Mutating an antibody Fv against a Trebonia anti-sigma factor antagonist

The target is an anti-sigma factor antagonist from Trebonia. Its site is largely helical, with charged side chains set among nonpolar ones.

Target sequence: MNDQAGPVTPVVVVLPPEIDVTNCDEVFEQLAEVLAPGIGTVVADMTGTSFCDSSGVHAIMRAYESAAARDITMRLAVSPDGSVRRVLELIGAARLMPVHETLEDALSAA

Starting Fv: VH: QVQLVQSGAEVKKPGASVKVSCKASGYTLTNSIFHWVRQAPGQGLEWIGKIYTSNDYTHFNQKFEDRATLTVDRSTSTVYMELSSLRSEDTAVYYCAKNGSLFPVYWGQGTTVTVSS VL: DIQMTQSPSSLSASVGDRVTITCRTSGNINNELAWYQQKPGKAPKLLIYNANKLEDAVPSRFSGSGSGTDYTLTISSLQPEDFATYYCQHNDFLGSTFGGGTKVEIK

Co-folded model of the target and the binder:
Amino acid sequence: MNDQAGPVTPVVVVLPPEIDVTNCDEVFEQLAEVLAPGIGTVVADMTGTSFCDSSGVHAIMRAYESAAARDITMRLAVSPDGSVRRVLELIGAARLMPVHETLEDALSAA
Amino acid sequence: QVQLVQSGAEVKKPGASVKVSCKASGYTLTNSIFHWVRQAPGQGLEWIGKIYTSNDYTHFNQKFEDRATLTVDRSTSTVYMELSSLRSEDTAVYYCAKNGSLFPVYWGQGTTVTVSS
Amino acid sequence: DIQMTQSPSSLSASVGDRVTITCRTSGNINNELAWYQQKPGKAPKLLIYNANKLEDAVPSRFSGSGSGTDYTLTISSLQPEDFATYYCQHNDFLGSTFGGGTKVEIK
């Protein structure tokens, strides 16, 4: 809501190459850590993530809901060539959170 | 602090619709998650659905999916729940609630809806 | 949809007693569970979130535990103001469910 003069620089969080039950809590905490007052936008960068199961998707979506509750926009960047995008679509996460094909696209979205 | 104030009690006939409002104050509404929950007399809490105010995305309890509509008016910081095709079983207190982080923390005072022939 | 079974449906206890209430889920909910207190004629009040995190201004006699499909709310020393109905709730981006509730009555 606060449209300040000058650009608002998104915070980028680079996620691990593989996300599953063994590290999904750490992924949630990594994202939650940057959800502070004064932050407008966070980009979860999954372009380097080649595997993400349902536990990983749930962790990311928990962070998305936490950001929304704090008036912080969260976007996701995911390589178009792989199973991760398919899992996000199958579980229904992509309907709620727009998925961008490159980090540049996620950073430039308005 | 965030306060949620709901519209007043409603008496409806079976087959009618009801639209309950929930106005948020003490907070500028831009990016929030609001839930609607009902409680029939002497019964437990029943989740109806939720709305994400950033993009109007909604999720519903399957039981209500065909009859419930959630909307938001950002200019007035007001969330609405409409329930159609009312039956006597829809008699309940209807609550709106806003997430604090991951769960509803701020609750409205409740709106009594009575459905009687 | 996740089904939530809360037990007992009611209990009676004395001031000072330790009270435990359980919530069992139909599938693993990964600690995405909250506990609420509700008094007659009032909206629910959040006590515990993420299974074991105490909400601000909630007395420390309340605690949550459990994981997977089995979760517990504990009141370590019941006070007169704790006479109420308690609900568990699961919530995630796919939806939400409340347990059936537990009415705590003071003997």

Every structure and binding change here comes from a prediction of the complex, with nothing measured. Binder residues carry VH or VL and are numbered sequentially along each chain; residues without a prefix are the target's.

At the start, E65 forms a salt bridge with VH K50 and a hydrogen bond with VH Y52. The first VH loop meets D71, VL E32 pairs with R62, and VL F93 lies against H58, M61, I91 and A93.

Introducing VH Y52K sharply decreases predicted affinity. The tyrosine rests against Y64, E65 and L96, and the mutant cannot be placed reliably. Lysine could in principle pair with E65, but it probably cannot replace the ring's broad packing surface.

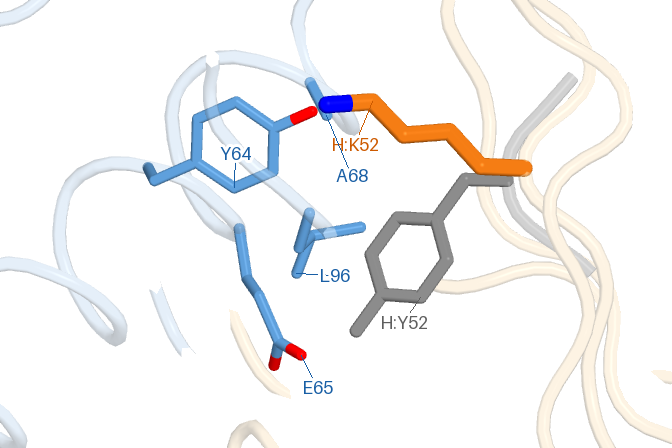
VH Y52K overlaid on the earlier pose near Y64, E65 and L96, with the old side chain gray, the new one orange and target residues blue. The close-ups each come from a single predicted structure, whose polar contacts are dashed; some don't hold up in repeat predictions, and the text doesn't count them.

The binder bearing VH N55G + VH Y57R + VH S101R is predicted to engage far less tightly than the running best. The original residues respectively hydrogen-bond to the L96 backbone, cover R95 and L96, and hydrogen-bond to S66. No dependable complex emerges. Repulsion from target arginines is plausible, but the three effects cannot be separated.

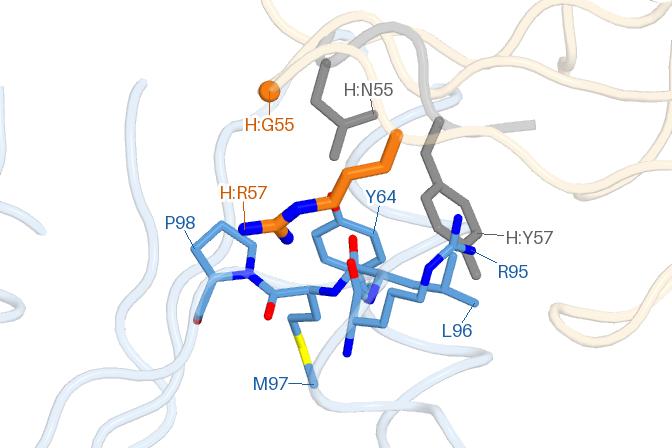
VH Y57R and VH N55G near Y64, R95 and L96.

With VH T30S in place, computed binding stays about level. Serine keeps the hydrogen bond to D71, so the threonine methyl seems dispensable. The mutation is not kept.

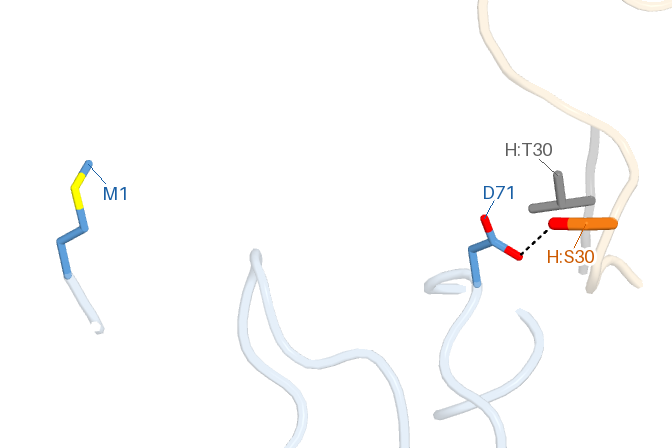
VH T30S with M1 and D71.

Against the running best, VH S32K + VL D92S likely ties on predicted binding. The lysine trades a glancing contact with A68 for a salt bridge to D71, while VL 92 still only brushes H58 and E65. The cost of desolvating the new pair may cancel its benefit. Neither mutation is kept.

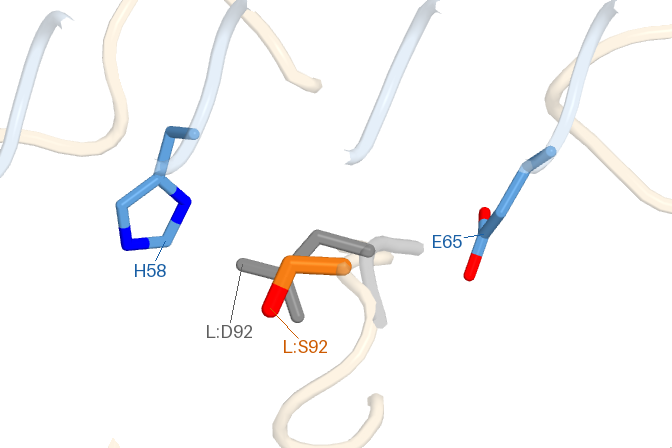
VL D92S beside H58 and E65.

Introducing VH G100D + VL E32G + VL D92W decreases modelled affinity. The aspartate, like the glycine before it, only grazes A69. VL 32 loses its packing and salt bridge with R62, the tryptophan settles against S54 and H58, and VL F93 shifts from A93 toward S54 and V57. Uncovering R62 or displacing that ring could outweigh the new contacts.

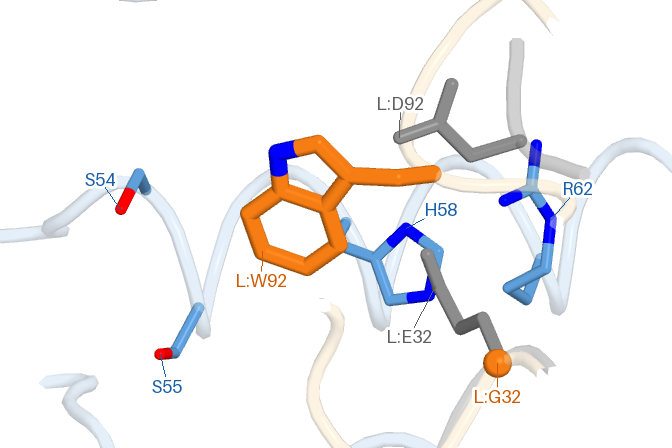
VL D92W and VL E32G near S54, H58 and R62, with the old binder overlaid on the new pose.

The binder bearing VL F93W is predicted to engage more tightly, and becomes the running best. The indole keeps M61, I91 and A93 and adds E65 and G92. It gives up H58, which VL E32 and VL D92 pick up. The larger ring seems to cover this mostly nonpolar patch more fully.

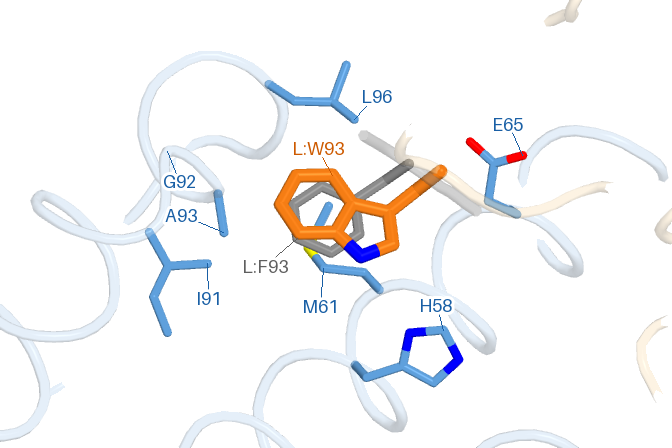
VL F93W among H58, M61, E65, I91, G92 and A93.

With VH N99Q + VL W93F in place, computed binding falls. The longer amide reaches E65 to make a hydrogen bond, but the phenylalanine returns to its earlier contacts. VL E32 stops packing against H58, and VH N31 loses its bond to the I72 backbone. The glutamine apparently cannot make up for the tryptophan, which stays in the running best.

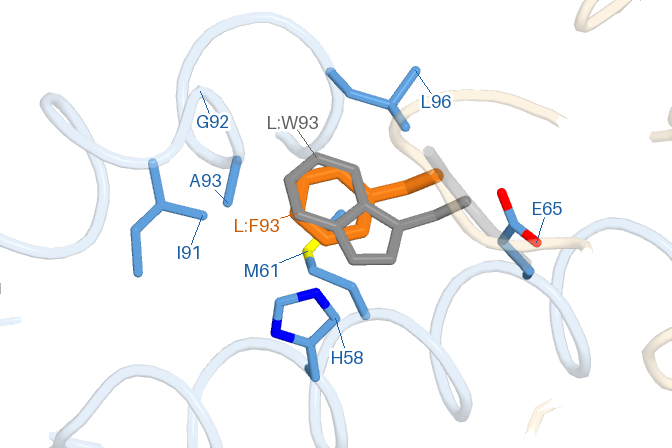
VL W93F among H58, M61, E65, I91 and A93.

Against the running best, VL D92Y likely loses heavily on predicted binding. Tyrosine touches H58 as aspartate does, but neighbouring VL W93 moves off E65 and G92 toward S54, V57 and H58, and the bond from VH N31 to I72 goes. This resembles the shift in the mutant containing VL D92W, suggesting that bulk here pushes the adjacent ring out of place.

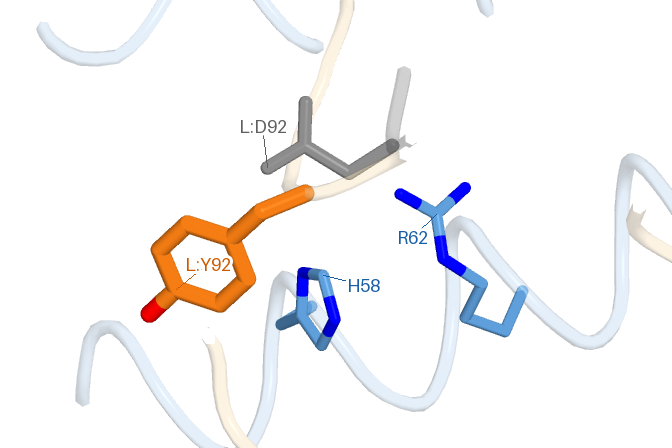
VL D92Y near H58 and R62, with the old binder overlaid on the new pose.

Introducing VL E32W + VL W93M greatly decreases predicted affinity. It removes both the glutamate that holds H58 and R62 and the indole over M61 and I91, and the docking becomes uncertain. Flexible methionine may be a poor substitute for a ring, or tryptophan may crowd VL 32.

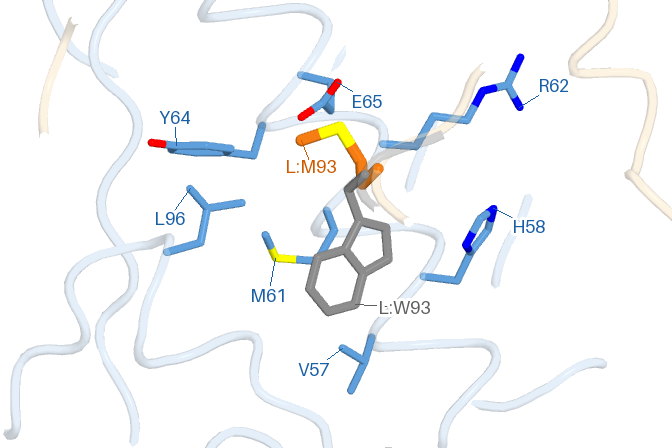
VL W93M overlaid on the earlier pose near H58, M61 and E65.

The binder bearing VH N31Y + VH I33V is expected to engage far less tightly than the running best. The asparagine hydrogen-bonds with D71 and the I72 backbone, and the isoleucine sits against E65 and A68. With no trustworthy structure for the mutant, we can only suspect that tyrosine is too large or valine too short.

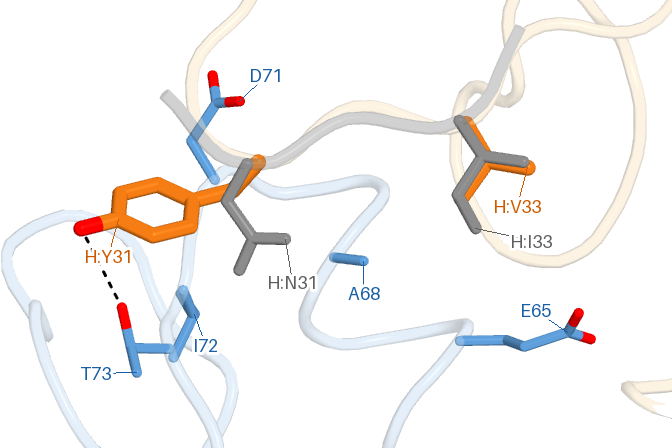
VH N31Y and VH I33V near E65, A68, D71 and I72.

With VH S32R + VH Y52Q + VL D92Y in place, modelled binding falls steeply, and no clear arrangement is found. The serine has little contact to lose. Removing the ring from Y64 and L96 and putting tyrosine beside H58 both echo earlier losses, so the arginine cannot be judged.

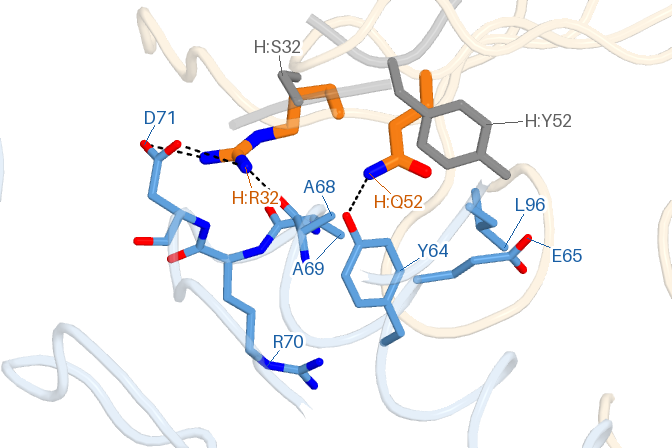
VH Y52Q and VH S32R near Y64, E65, A68, D71 and L96.

Against the running best, VH N99Q + VL E32M + VL W93F likely wins on predicted binding, and all three are carried forward. The glutamine bonds to E65 and touches A69. The methionine lies along R62, giving up the salt bridge and H58, while the phenylalanine covers its original patch plus E65. VH N31 trades its A68 and I72 contacts for a bond between its backbone and that of D71, and VH I33 reaches A69.

This mutant differs from the losing VH N99Q + VL W93F only by VL E32M, so methionine makes the difference in this background. Perhaps packing along the arginine without a fixed charge pair lets the whole Fv seat better.

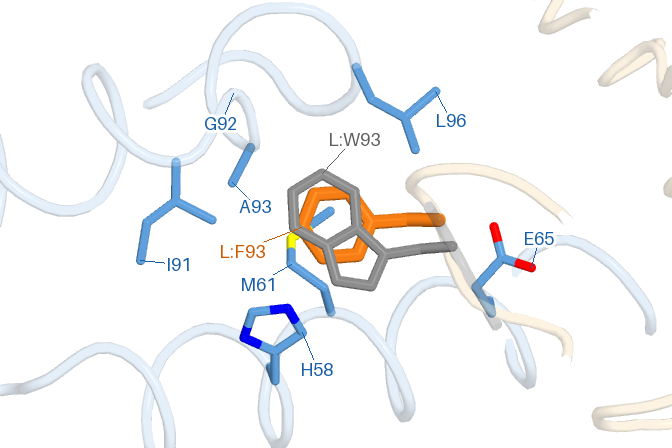
VL W93F with H58, M61, E65, I91 and A93.

Introducing VH Y52R + VH L102A + VL N91H decreases computed affinity by a wide margin, leaving no reliable placement. Beforehand, the leucine rests on S66 and the asparagine scarcely reaches E65. Losing the tyrosine against Y64, E65 and L96 is again the chief suspect, although it is not isolated here.

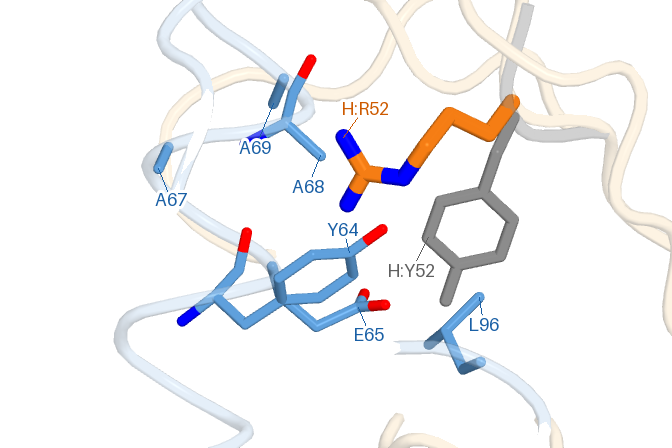
VH Y52R overlaid on the earlier pose near Y64, E65 and L96.

The binder bearing VH S32A + VL M32E is predicted to engage much less tightly than the running best. By now VH S32 touches A69 and hydrogen-bonds to its backbone, whereas alanine merely skims A68. The R62 salt bridge returns, yet VH I33 and VH Q99 leave A69, and VH N31 loses its backbone pairing with D71. Either mutation could be loosening this end of the interface.

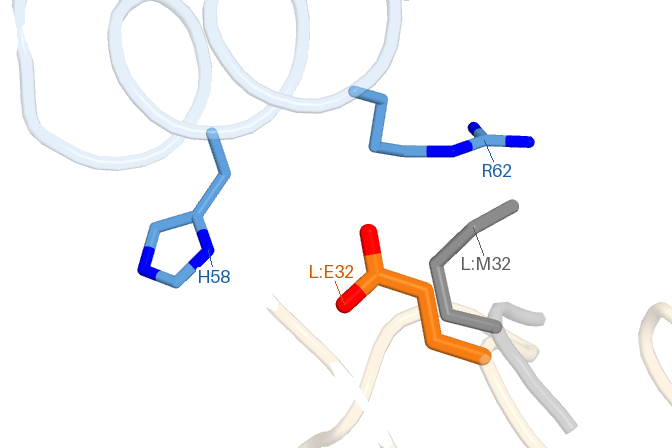
VL M32E beside H58 and R62.

With VH S101Y + VL F93Y in place, predicted binding falls sharply, and the complex is poorly defined. A bulky ring replaces the small hydrogen-bonding partner of S66, and a hydroxyl is added to the ring facing M61 and I91. Crowding at the first position or a buried polar group at the second could explain it.

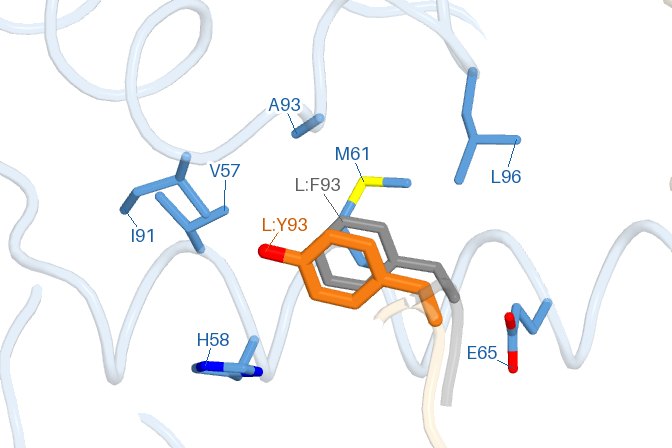
VL F93Y near H58, M61, E65, I91 and A93.

Against the running best, VH G100D + VH S101D likely wins on computed binding, and both are kept. VH D101 preserves the hydrogen bond to S66 and adds a salt bridge to R70, while VH N55 gains a bond to Y64. VH 100 goes from grazing A69 and R70 to having no stable partner. The R70 pairing is the natural explanation, though neither mutation is tested alone.

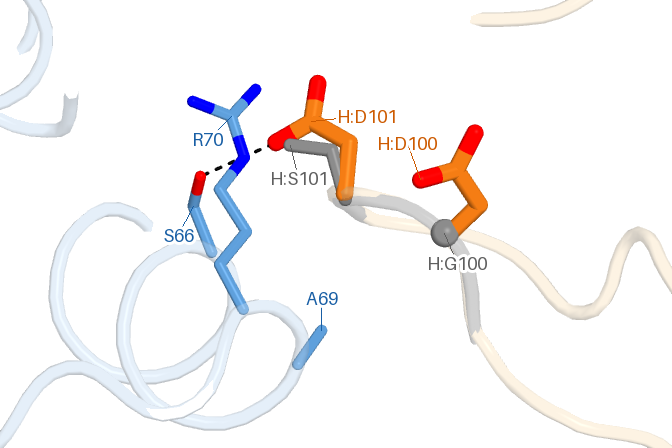
VH S101D and VH G100D near S66, A69 and R70.

The best design overall carries VH N99Q + VH G100D + VH S101D + VL E32M. It is predicted to bind far better than the start, with a confidently modelled interface.

Final Fv: VH: QVQLVQSGAEVKKPGASVKVSCKASGYTLTNSIFHWVRQAPGQGLEWIGKIYTSNDYTHFNQKFEDRATLTVDRSTSTVYMELSSLRSEDTAVYYCAKQDDLFPVYWGQGTTVTVSS VL: DIQMTQSPSSLSASVGDRVTITCRTSGNINNMLAWYQQKPGKAPKLLIYNANKLEDAVPSRFSGSGSGTDYTLTISSLQPEDFATYYCQHNDFLGSTFGGGTKVEIK

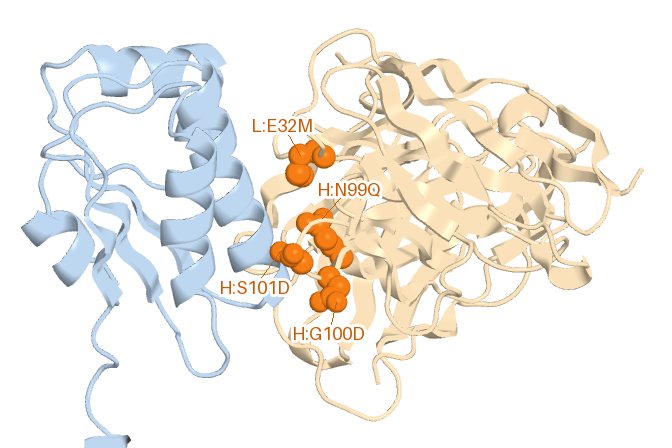
The final complex, with the target pale blue, the binder pale orange and side chains that differ from the start as orange spheres.

The predictions favor two aromatic anchors: tyrosine at VH 52 against Y64 and L96, and phenylalanine or tryptophan at VL 93 over M61 and I91. Tryptophan does better alongside VL E32 but is untested with VL M32. The favored design surrounds E65 with polar partners at VH K50, VH Y52 and VH Q99, lays methionine at VL 32 along R62, and offers R70 an aspartate at VH 101. It keeps VH N31, VH S32 and VH I33 snug against the stretch from A68 to D71.

They argue against replacing VH Y52 or putting a large ring at VL 92. Bulky residues at VH 31 and VH 101 also look risky, though that evidence comes only from combined mutations. An extra salt bridge is no guarantee of a gain, and seems most useful when the surrounding packing and backbone hydrogen bonds survive.